The chemical problem at this site is to recognize a surface made mostly of β-strands, where acidic, basic and greasy side chains lie close together. A partner must suit that patchwork, and any backbone hydrogen bonds it makes demand a close, well-aligned approach. The target is hydroxymyristoyl-ACP dehydratase from Treponema sp., possibly a single domain of it, and the binder is an antibody Fv.

Target sequence: MKTHSIDNEIVVDRSNASVTLELFIGKESDFFDGHFPQFKLIPAVGQFELISRFSKKYFGVSRSVFSIKRMKFSSPILPDSKLLMKLEHDSIKNLISFKMWSSSDEARVYSSGTFQAVKSDE

Starting antibody: VH: EVQLVESGGDLVKPGGSLKLSCAASRFTFSDSAMSWVRQTPDKRLEWVATIFGGGGSAYYPDSVKGRFTISRDNAKNTLYLQMSSLRSEDTAMYYCARGIDFDAVYWGQGTSVTVSS VL: DVVMTQTPLSLPVSLGDQASISCRSSQSSDDFDGFAYLHWYLQKPGQSPKVLMYKNSNRASGVSDRFSGSGSGTDFTLKISRVEAEDLGVYFCSQNLIPRLTFGAGTKLELK

Folding the sequences together gives this model.
């Protein structure tokens, strides 16, 4: 499994229950291998992998295996994109809420949703 | 509770320059996105600039881009707005702003800028 | 760019009336609960704006349960069940999706 080239995230806003990250998704990222031979895109599964990675890093949680989740993936992420990701953690209800959008055009939303989360011990 | 105190507003002539300051306290300033918002005499609110925490990326609407520069000094917990090439339409009350958990904006009392010949 | 449209711009009322203020965003949220990023502020005469409602339906600390926010997608409504004198002022809706902040033109709630 290759390490994704986006491990250089920048915290651009933070509180006790939320973090906003700036990400750069380079054209050489292994997110872009193979899915669309003419154009490389980050698909829904790749977007959720990013969300899961940073939910674990910043809140120590992962998606529950048997959770109900409500997620929408509205646009693919193009190579060499700079984007924002907001994560909110409700530690009482054990939920992660997320949104990803373009830093230059807030009308361009890539994805949003909520999933049930548990401590990442396993 | 977040505390924001703006200063540096003044009467200036068109084409002039002015630097506003905002002293911030009671939150982790260096991790926070900070903004300037102005209220024009007709009471409309207009976003003027945002600077991110961390690396300090800055964003502006077209109306002020190239004329205004937002900056921050994290060691002094101070936000700045450098304004140049001022125009009469820049006349406004200028507010320093910080969102509560990225949700809502805390506002200072504002500092008044008047651009008049 | 996002445009926020408030209606009405002026709302004359008698004390005890119900009042309803509409806000429409040019950007559809159409996403799930809790990410509408729509806020309401009240600016009383001679004061700076103060947060009234955040994330559509959540009341800020100290705000009466006479205030409620509803709606989703592009259409949002602030309702006051019984207008009191301390409610008079200008109401702004806002979308706070950094790096940008976008505001409606305001609705002045005033006595007839």
């Amino acid at each position: 499994m290759k390490t994704h080239s986006i491990d250089n995230e920048i915290v651009v806003d933070r509180s006790n229950a939320s973090v906003t990250l700036e990400l750069f998704i380079g054209k050489e990222s292994d997110f872009f291998d193979g899915h669309f031979p003419q154009f490389k895109l980050i698909p829904a599964v790749g977007q959720f992998e990013l969300i899961s990675r940073f939910s674990k890093k910043y809140f120590g949680v992962s998606r529950s295996v048997f959770s109900i989740k409500r997620m929408k993936f509205s646009s693919p992420i193009l190579p060499d994109s700079k984007l924002l990701m907001k994560l909110e953690h409700d530690s009482i209800k054990n939920l992660i809420s997320f949104k990803m959008w373009s830093s230059s055009d807030e009308a361009r939303v890539y994805s949003s949703g909520t999933f049930q989360a548990v401590k990442s011990d396993e | 509770e977040v505390q924001l105190v703006e200063s540096g507003g003044d009467l200036v002539k068109p084409g002039g320059s002015l630097k506003l300051s905002c002293a911030a306290s009671r939150f982790t300033f260096s991790d926070s996105a900070m903004s300037w918002v102005r209220q024009t005499p007709d009471k409309r609110l207009e976003w003027v600039a945002t600077i991110f925490g961390g690396g300090g990326s800055a964003y502006y609407p077209d109306s002020v881009k190239g004329r205004f520069t937002i900056s921050r000094d994290n060691a002094k917990n101070t936000l700045y707005l450098q304004m140049s090439s001022l125009r009469s339409e820049d006349t406004a009350m200028y507010y320093c702003a910080r969102g509560i958990d990225f949700d809502a904006v805390y506002w200072g009392q504002g500092t008044s800028v008047t651009v008049s010949s | 760019d996002v445009v926020m449209t408030q209606t009405p711009l002026s709302l004359p009322v008698s004390l005890g009336d119900q009042a309803s203020i509409s806000c429409r965003s040019s950007q559809s949220s159409d996403d799930f609960d809790g990410f509408a990023y729509l806020h309401w502020y009240l600016q009383k005469p001679g004061q700076s704006p103060k947060v009234l409602m955040y994330k559509n339906s959540n009341r800020a600390s100290g705000v009466s349960d006479r205030f409620s926010g509803s709606g989703s997608g592009t259409d949002f409504t602030l309702k006051i069940s019984r207008v009191e004198a301390e409610d008079l002022g200008v109401y702004f809706c806002s979308q706070n999706l950094i790096p940008r902040l976008t505001f409606g033109a305001g609705t002045k709630l005033e006595l007839k």

Nothing here is measured in a laboratory: structures and outcomes alike are computed predictions. Residues are numbered sequentially along each chain, without an antibody numbering scheme. Each mutant is compared with the parent, the best design up to that point.

Given heavy-chain S57Y/light-chain D31S, the expected binding is greatly diminished. In the parent, heavy-chain S57 in CDR-H2 only grazes target E22, while light-chain D31 in CDR-L1 brushes target K99 and S112. The mutant has no reliable placement. Added bulk or lost charge could be responsible, but such faint contacts explain little, and the starting design remains the parent.

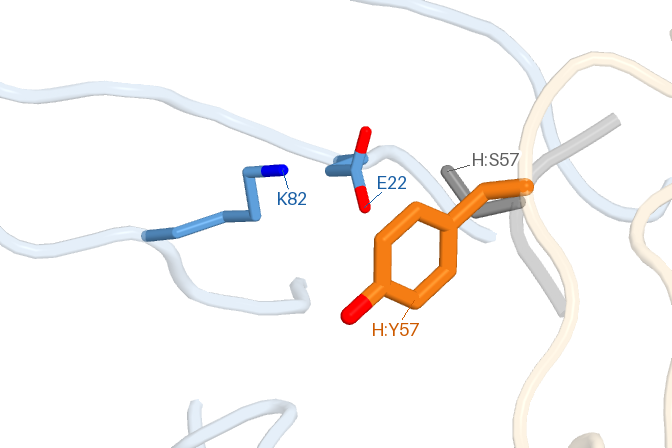
Heavy-chain S57Y overlaid on the parent's pose near target E22 and K82, with the old side chain gray, the new one orange and target residues blue. Each close-up shows one of several predicted models, with close polar atoms joined by dashes; the discussion ignores those that don't recur across predictions.

In silico, the affinity of heavy-chain Y59G/F102Y falls far below the parent's. Y59 in CDR-H2 lightly touches target S103, and F102 in CDR-H3 rests against target K86. One mutation removes a ring and loosens the backbone, while the other adds a hydroxyl that needs room and a polar partner. No dependable complex emerges to separate their effects, and neither is kept.

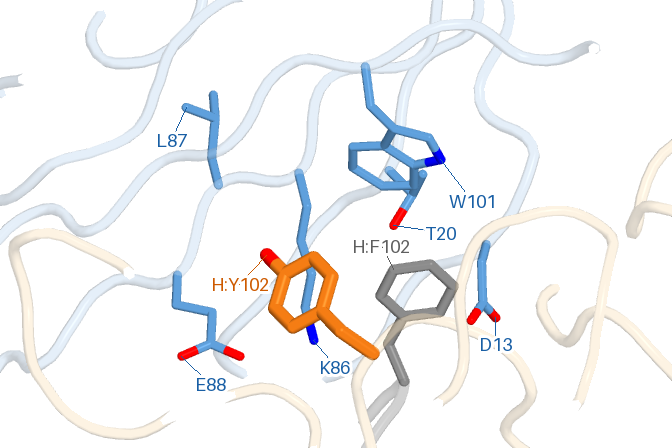
Heavy-chain F102Y overlaid on the parent's pose among target D13, T20, K86, L87, E88 and W101.

Heavy-chain G53S/light-chain L97D yields a binder predicted to grip much less firmly. Heavy-chain G53 in CDR-H2 hydrogen-bonds to target V12, backbone to backbone, and light-chain L97 in CDR-L3 skims target E106. Serine may crowd the backbone contact, and aspartate may repel the glutamate. With no trustworthy pose, both ideas remain inferences, and the parent stands.

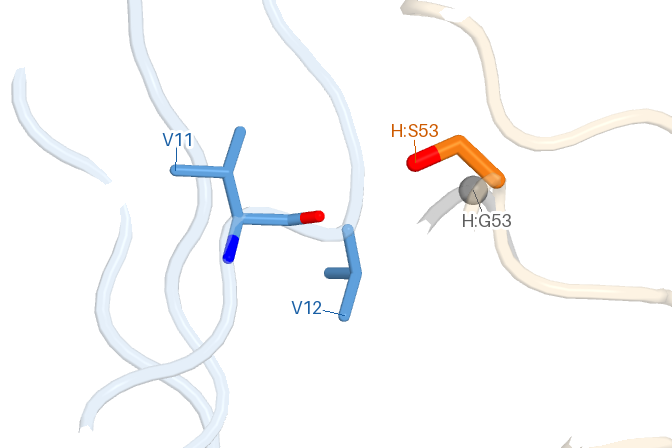
Heavy-chain G53S overlaid on the parent's pose beside target V11 and V12.

The computed effect of heavy-chain F52N/F102L is strongly unfavorable. F52 in CDR-H2 covers target V12 and L84, a hydrophobic patch for which asparagine is probably a poor match. Leucine at 102 stays nonpolar but gives up the flat ring that lay against target K86. The mutant cannot be placed with confidence, and the pair is dropped with the blame undivided.

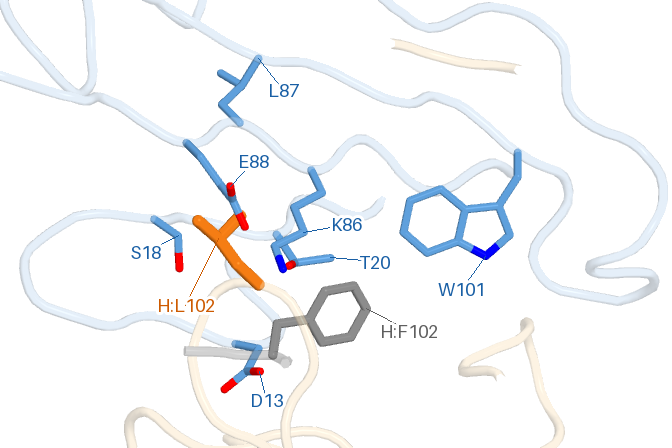
Heavy-chain F102L overlaid on the parent's pose among target D13, S18, T20, K86, L87, E88 and W101.

For heavy-chain A33Y, the predicted change in binding is a large decrease. A33 in CDR-H1 uses its backbone to hydrogen-bond with the backbone of target V12 and with target D13, against which it also nestles. So close an approach probably leaves no room for a tyrosine ring. No convincing pose is found, and alanine stays.

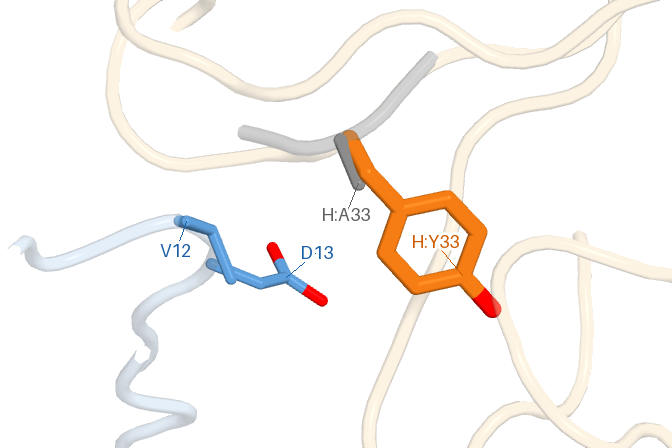
Heavy-chain A33Y overlaid on the parent's pose beside target V12 and D13.

With heavy-chain R98N/F102Y in place, the modelled binder badly underperforms the parent. R98 in CDR-H3 hydrogen-bonds to the backbone of target R14, which the shorter asparagine may be unable to reach. Yet F102Y, at the contact with target K86, has now appeared in two mutants that lack a reliable pose and could itself be the cause. The parent is unchanged.

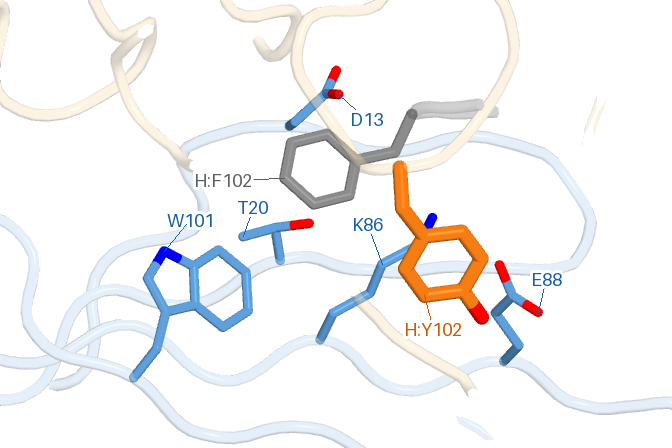
Heavy-chain F102Y overlaid on the parent's pose near target D13, T20, K86, E88 and W101.

Given light-chain Y37R/L97H, the expected binding is improved. Y37 in CDR-L1 only grazed target K99, and the arginine makes no persistent contact. H97 skims target E106 just as the leucine did, while light-chain F32 loses its packing against target S112 and G113. Added positive character might suit the nearby acidic groups, but the contacts do not explain the gain. This mutant becomes the parent.

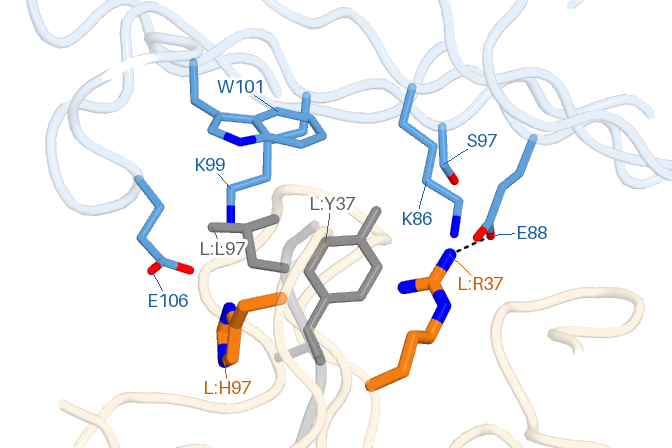
Light-chain Y37R/L97H with target K86, E88, S97, K99, W101 and E106.

In silico, the affinity of heavy-chain F52L/light-chain I98Q rises above the parent's. Heavy-chain L52 still covers target V12 and L84, so this patch does not require an aromatic ring. In CDR-L3, light-chain Q98 trades isoleucine's contact with target W101 for a hydrogen bond to target D13, whose carboxylate is a natural partner for an amide.

Elsewhere, heavy-chain D31 gains a backbone hydrogen bond with target D13, and heavy-chain D101 settles against target N16 and bonds to the backbone of target A17. Light-chain F35 loses contact with target K99. The richer polar network plausibly accounts for the gain, though neither mutation can claim it alone. Both are carried forward.

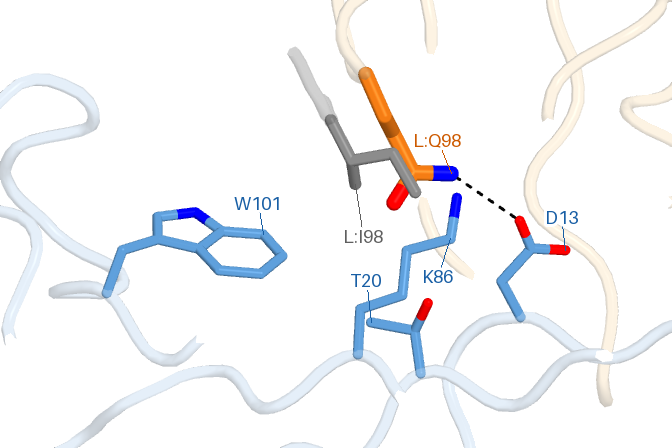
Light-chain I98Q with target D13, T20, K86 and W101.

Heavy-chain D31L yields a binder predicted to grip more firmly than the parent. This CDR-H1 position lies against target V11 and bonds through its backbone to the backbone of target D13 and R14. Leucine preserves all of this and presumably makes a better neighbor for valine than a carboxylate, which is costly to strip of water.

Farther away, heavy-chain Y59 gains a hydrogen bond to the backbone of target S103, and light-chain D31 forms a salt bridge with target R70. Light-chain R37 escapes the like charge of target K86, although light-chain F32 and D33 lose contacts with target K99 and T114, respectively. The leucine mutant is the new parent.

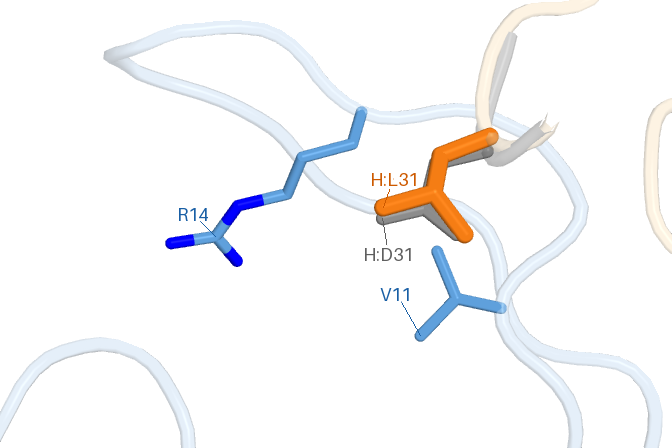
Heavy-chain D31L with target V11 and R14.

The computed effect of heavy-chain G53I/light-chain D31N is strongly unfavorable. Isoleucine puts a branched side chain where glycine meets the backbone of target V12, and asparagine removes the charge that pairs with target R70. Either could upset the complex, which has no dependable pose, and neither is adopted.

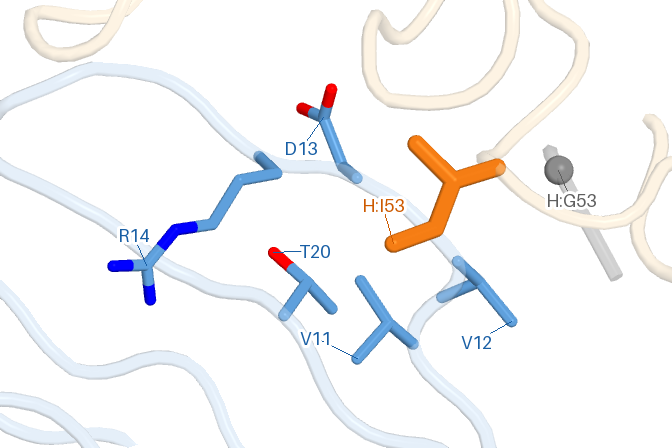
Heavy-chain G53I overlaid on the parent's pose near target V11, V12, D13, R14 and T20.

For heavy-chain G53I/light-chain R37Y, the predicted change in binding is a steep decrease. In the present parent, light-chain R37 forms a salt bridge with target E88 and a hydrogen bond to target S97. Restoring tyrosine forfeits the charge pairing, but its cost cannot be separated from that of isoleucine beside target V12. The placement is again unreliable, and the parent stands.

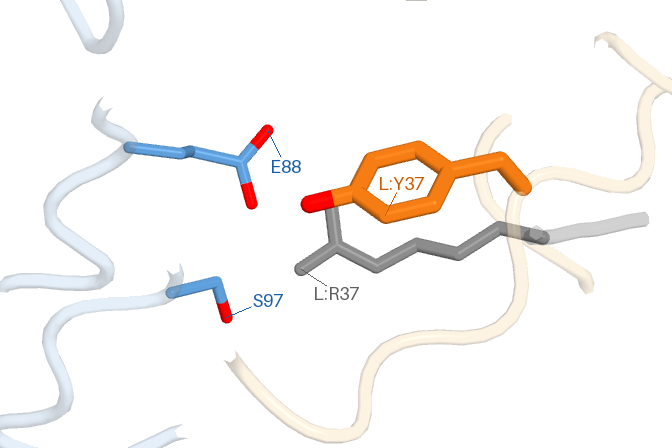
Light-chain R37Y overlaid on the parent's pose beside target E88 and S97.

With heavy-chain G53I alone in place, the modelled binder falls far short of the parent. This mutation is thus enough to leave the complex without a credible pose. The backbone bond to target V12 probably depends on glycine's small size or conformational freedom, a reading that also fits the earlier serine mutant. Glycine is retained.

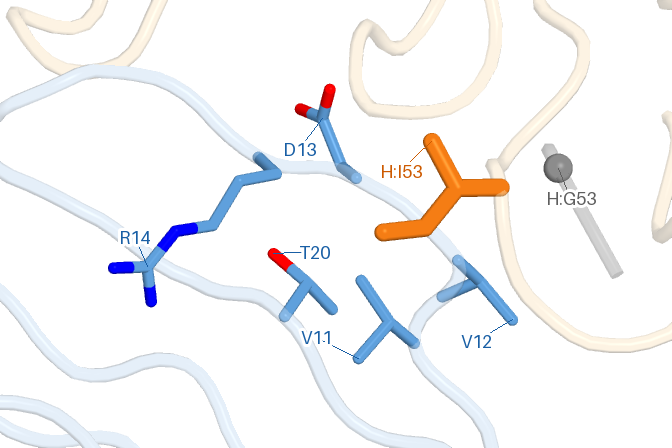
Heavy-chain G53I as a single mutation, overlaid on the parent's pose among target V11, V12, D13, R14 and T20.

Given heavy-chain G53I/light-chain P99V, the expected binding is greatly diminished. Light-chain P99 in CDR-L3 leans on target E106, and valine would relax proline's constraint on the loop. No secure pose results, but isoleucine beside target V12 already does that by itself, so little is learned about the proline. Both mutations are discarded.

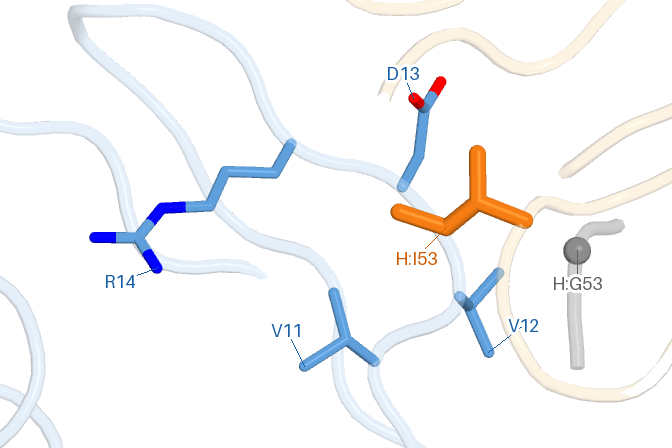
Heavy-chain G53I with target V11, V12, D13 and R14.

In silico, the affinity of heavy-chain A33S declines relative to the parent. Serine keeps the packing and hydrogen bond with target D13 but loses the backbone bond with target V12, and light-chain R37 lets go of target S97. Even a hydroxyl seems to disturb this close fit, though less than the tyrosine ring did in the starting design. Alanine remains.

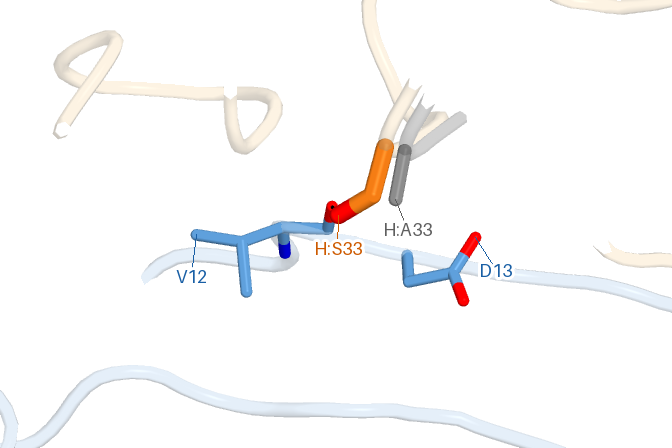
Heavy-chain A33S with target V12 and D13.

Light-chain D31N/P99V yields a binder predicted to grip much less firmly. N31 holds no steady contact where aspartate paired with target R70, and V99 only grazes target E106. The pose shifts, and heavy-chain D101 loses its bonds to the backbone of target N16 and A17 while approaching the like charge of target E88. Lost charge pairing and a looser loop may both contribute, and the parent is kept.

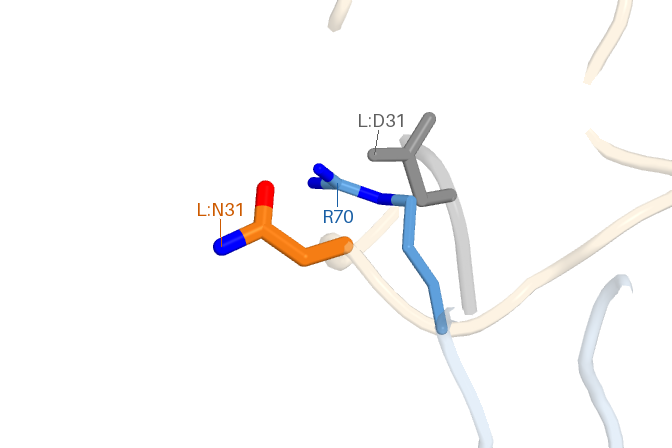
Light-chain D31N with target R70.

The computed effect of light-chain F32S is strongly unfavorable. F32 in CDR-L1 lies across target R70, M71 and K72, while its backbone bonds to target S112 and G113. Serine sustains none of these contacts. The binder shifts, and even heavy-chain L31 loses its hold on target V11, D13 and R14. The ring therefore appears to help position the whole antibody, and it stays.

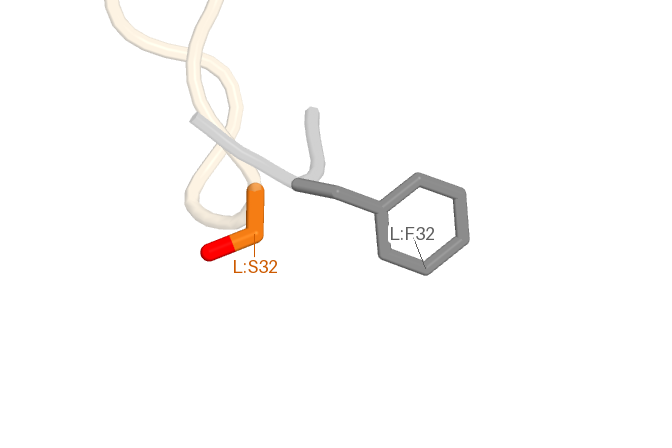
Light-chain F32S, with the parent laid onto the mutant's pose and no target residue close enough to be drawn.

The best design overall carries heavy-chain D31L/F52L and light-chain Y37R/L97H/I98Q. Its predicted binding is far better than that of the starting antibody, although confidence in the modelled interface is only moderate.

Final antibody: VH: EVQLVESGGDLVKPGGSLKLSCAASRFTFSLSAMSWVRQTPDKRLEWVATILGGGGSAYYPDSVKGRFTISRDNAKNTLYLQMSSLRSEDTAMYYCARGIDFDAVYWGQGTSVTVSS VL: DVVMTQTPLSLPVSLGDQASISCRSSQSSDDFDGFARLHWYLQKPGQSPKVLMYKNSNRASGVSDRFSGSGSGTDFTLKISRVEAEDLGVYFCSQNHQPRLTFGAGTKLELK

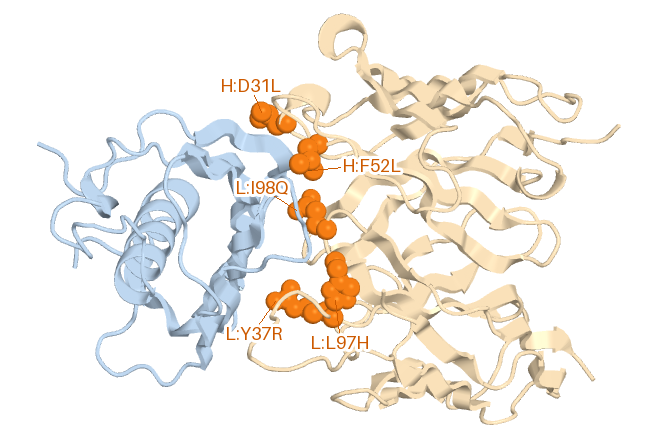
The whole final complex, with the target pale blue, the binder pale orange and side chains that differ from the start as orange spheres.

The predictions favor a binder that meets the target strand from V11 to R14 backbone to backbone, with glycine at heavy-chain 53 and alanine at heavy-chain 33. Nonpolar side chains suit the neighboring positions: leucine at heavy-chain 31 against target V11, and at heavy-chain 52 against target V12 and L84. A second anchor is the aromatic ring of light-chain F32 across target R70 to K72.

Around these anchors, the favored design matches charges, pairing light-chain D31 with target R70, light-chain R37 with target E88 and light-chain R100 with target E106. Light-chain Q98 offers an amide to target D13 and T20, heavy-chain R98 and D101 bond to the target segment from R14 to A17, and heavy-chain F102 and light-chain F35 supply ring surface near target E88. Support for these positions is less direct, since none is varied alone. The clearest things to avoid are larger side chains at heavy-chain 33 and 53 and a small polar residue in place of light-chain F32.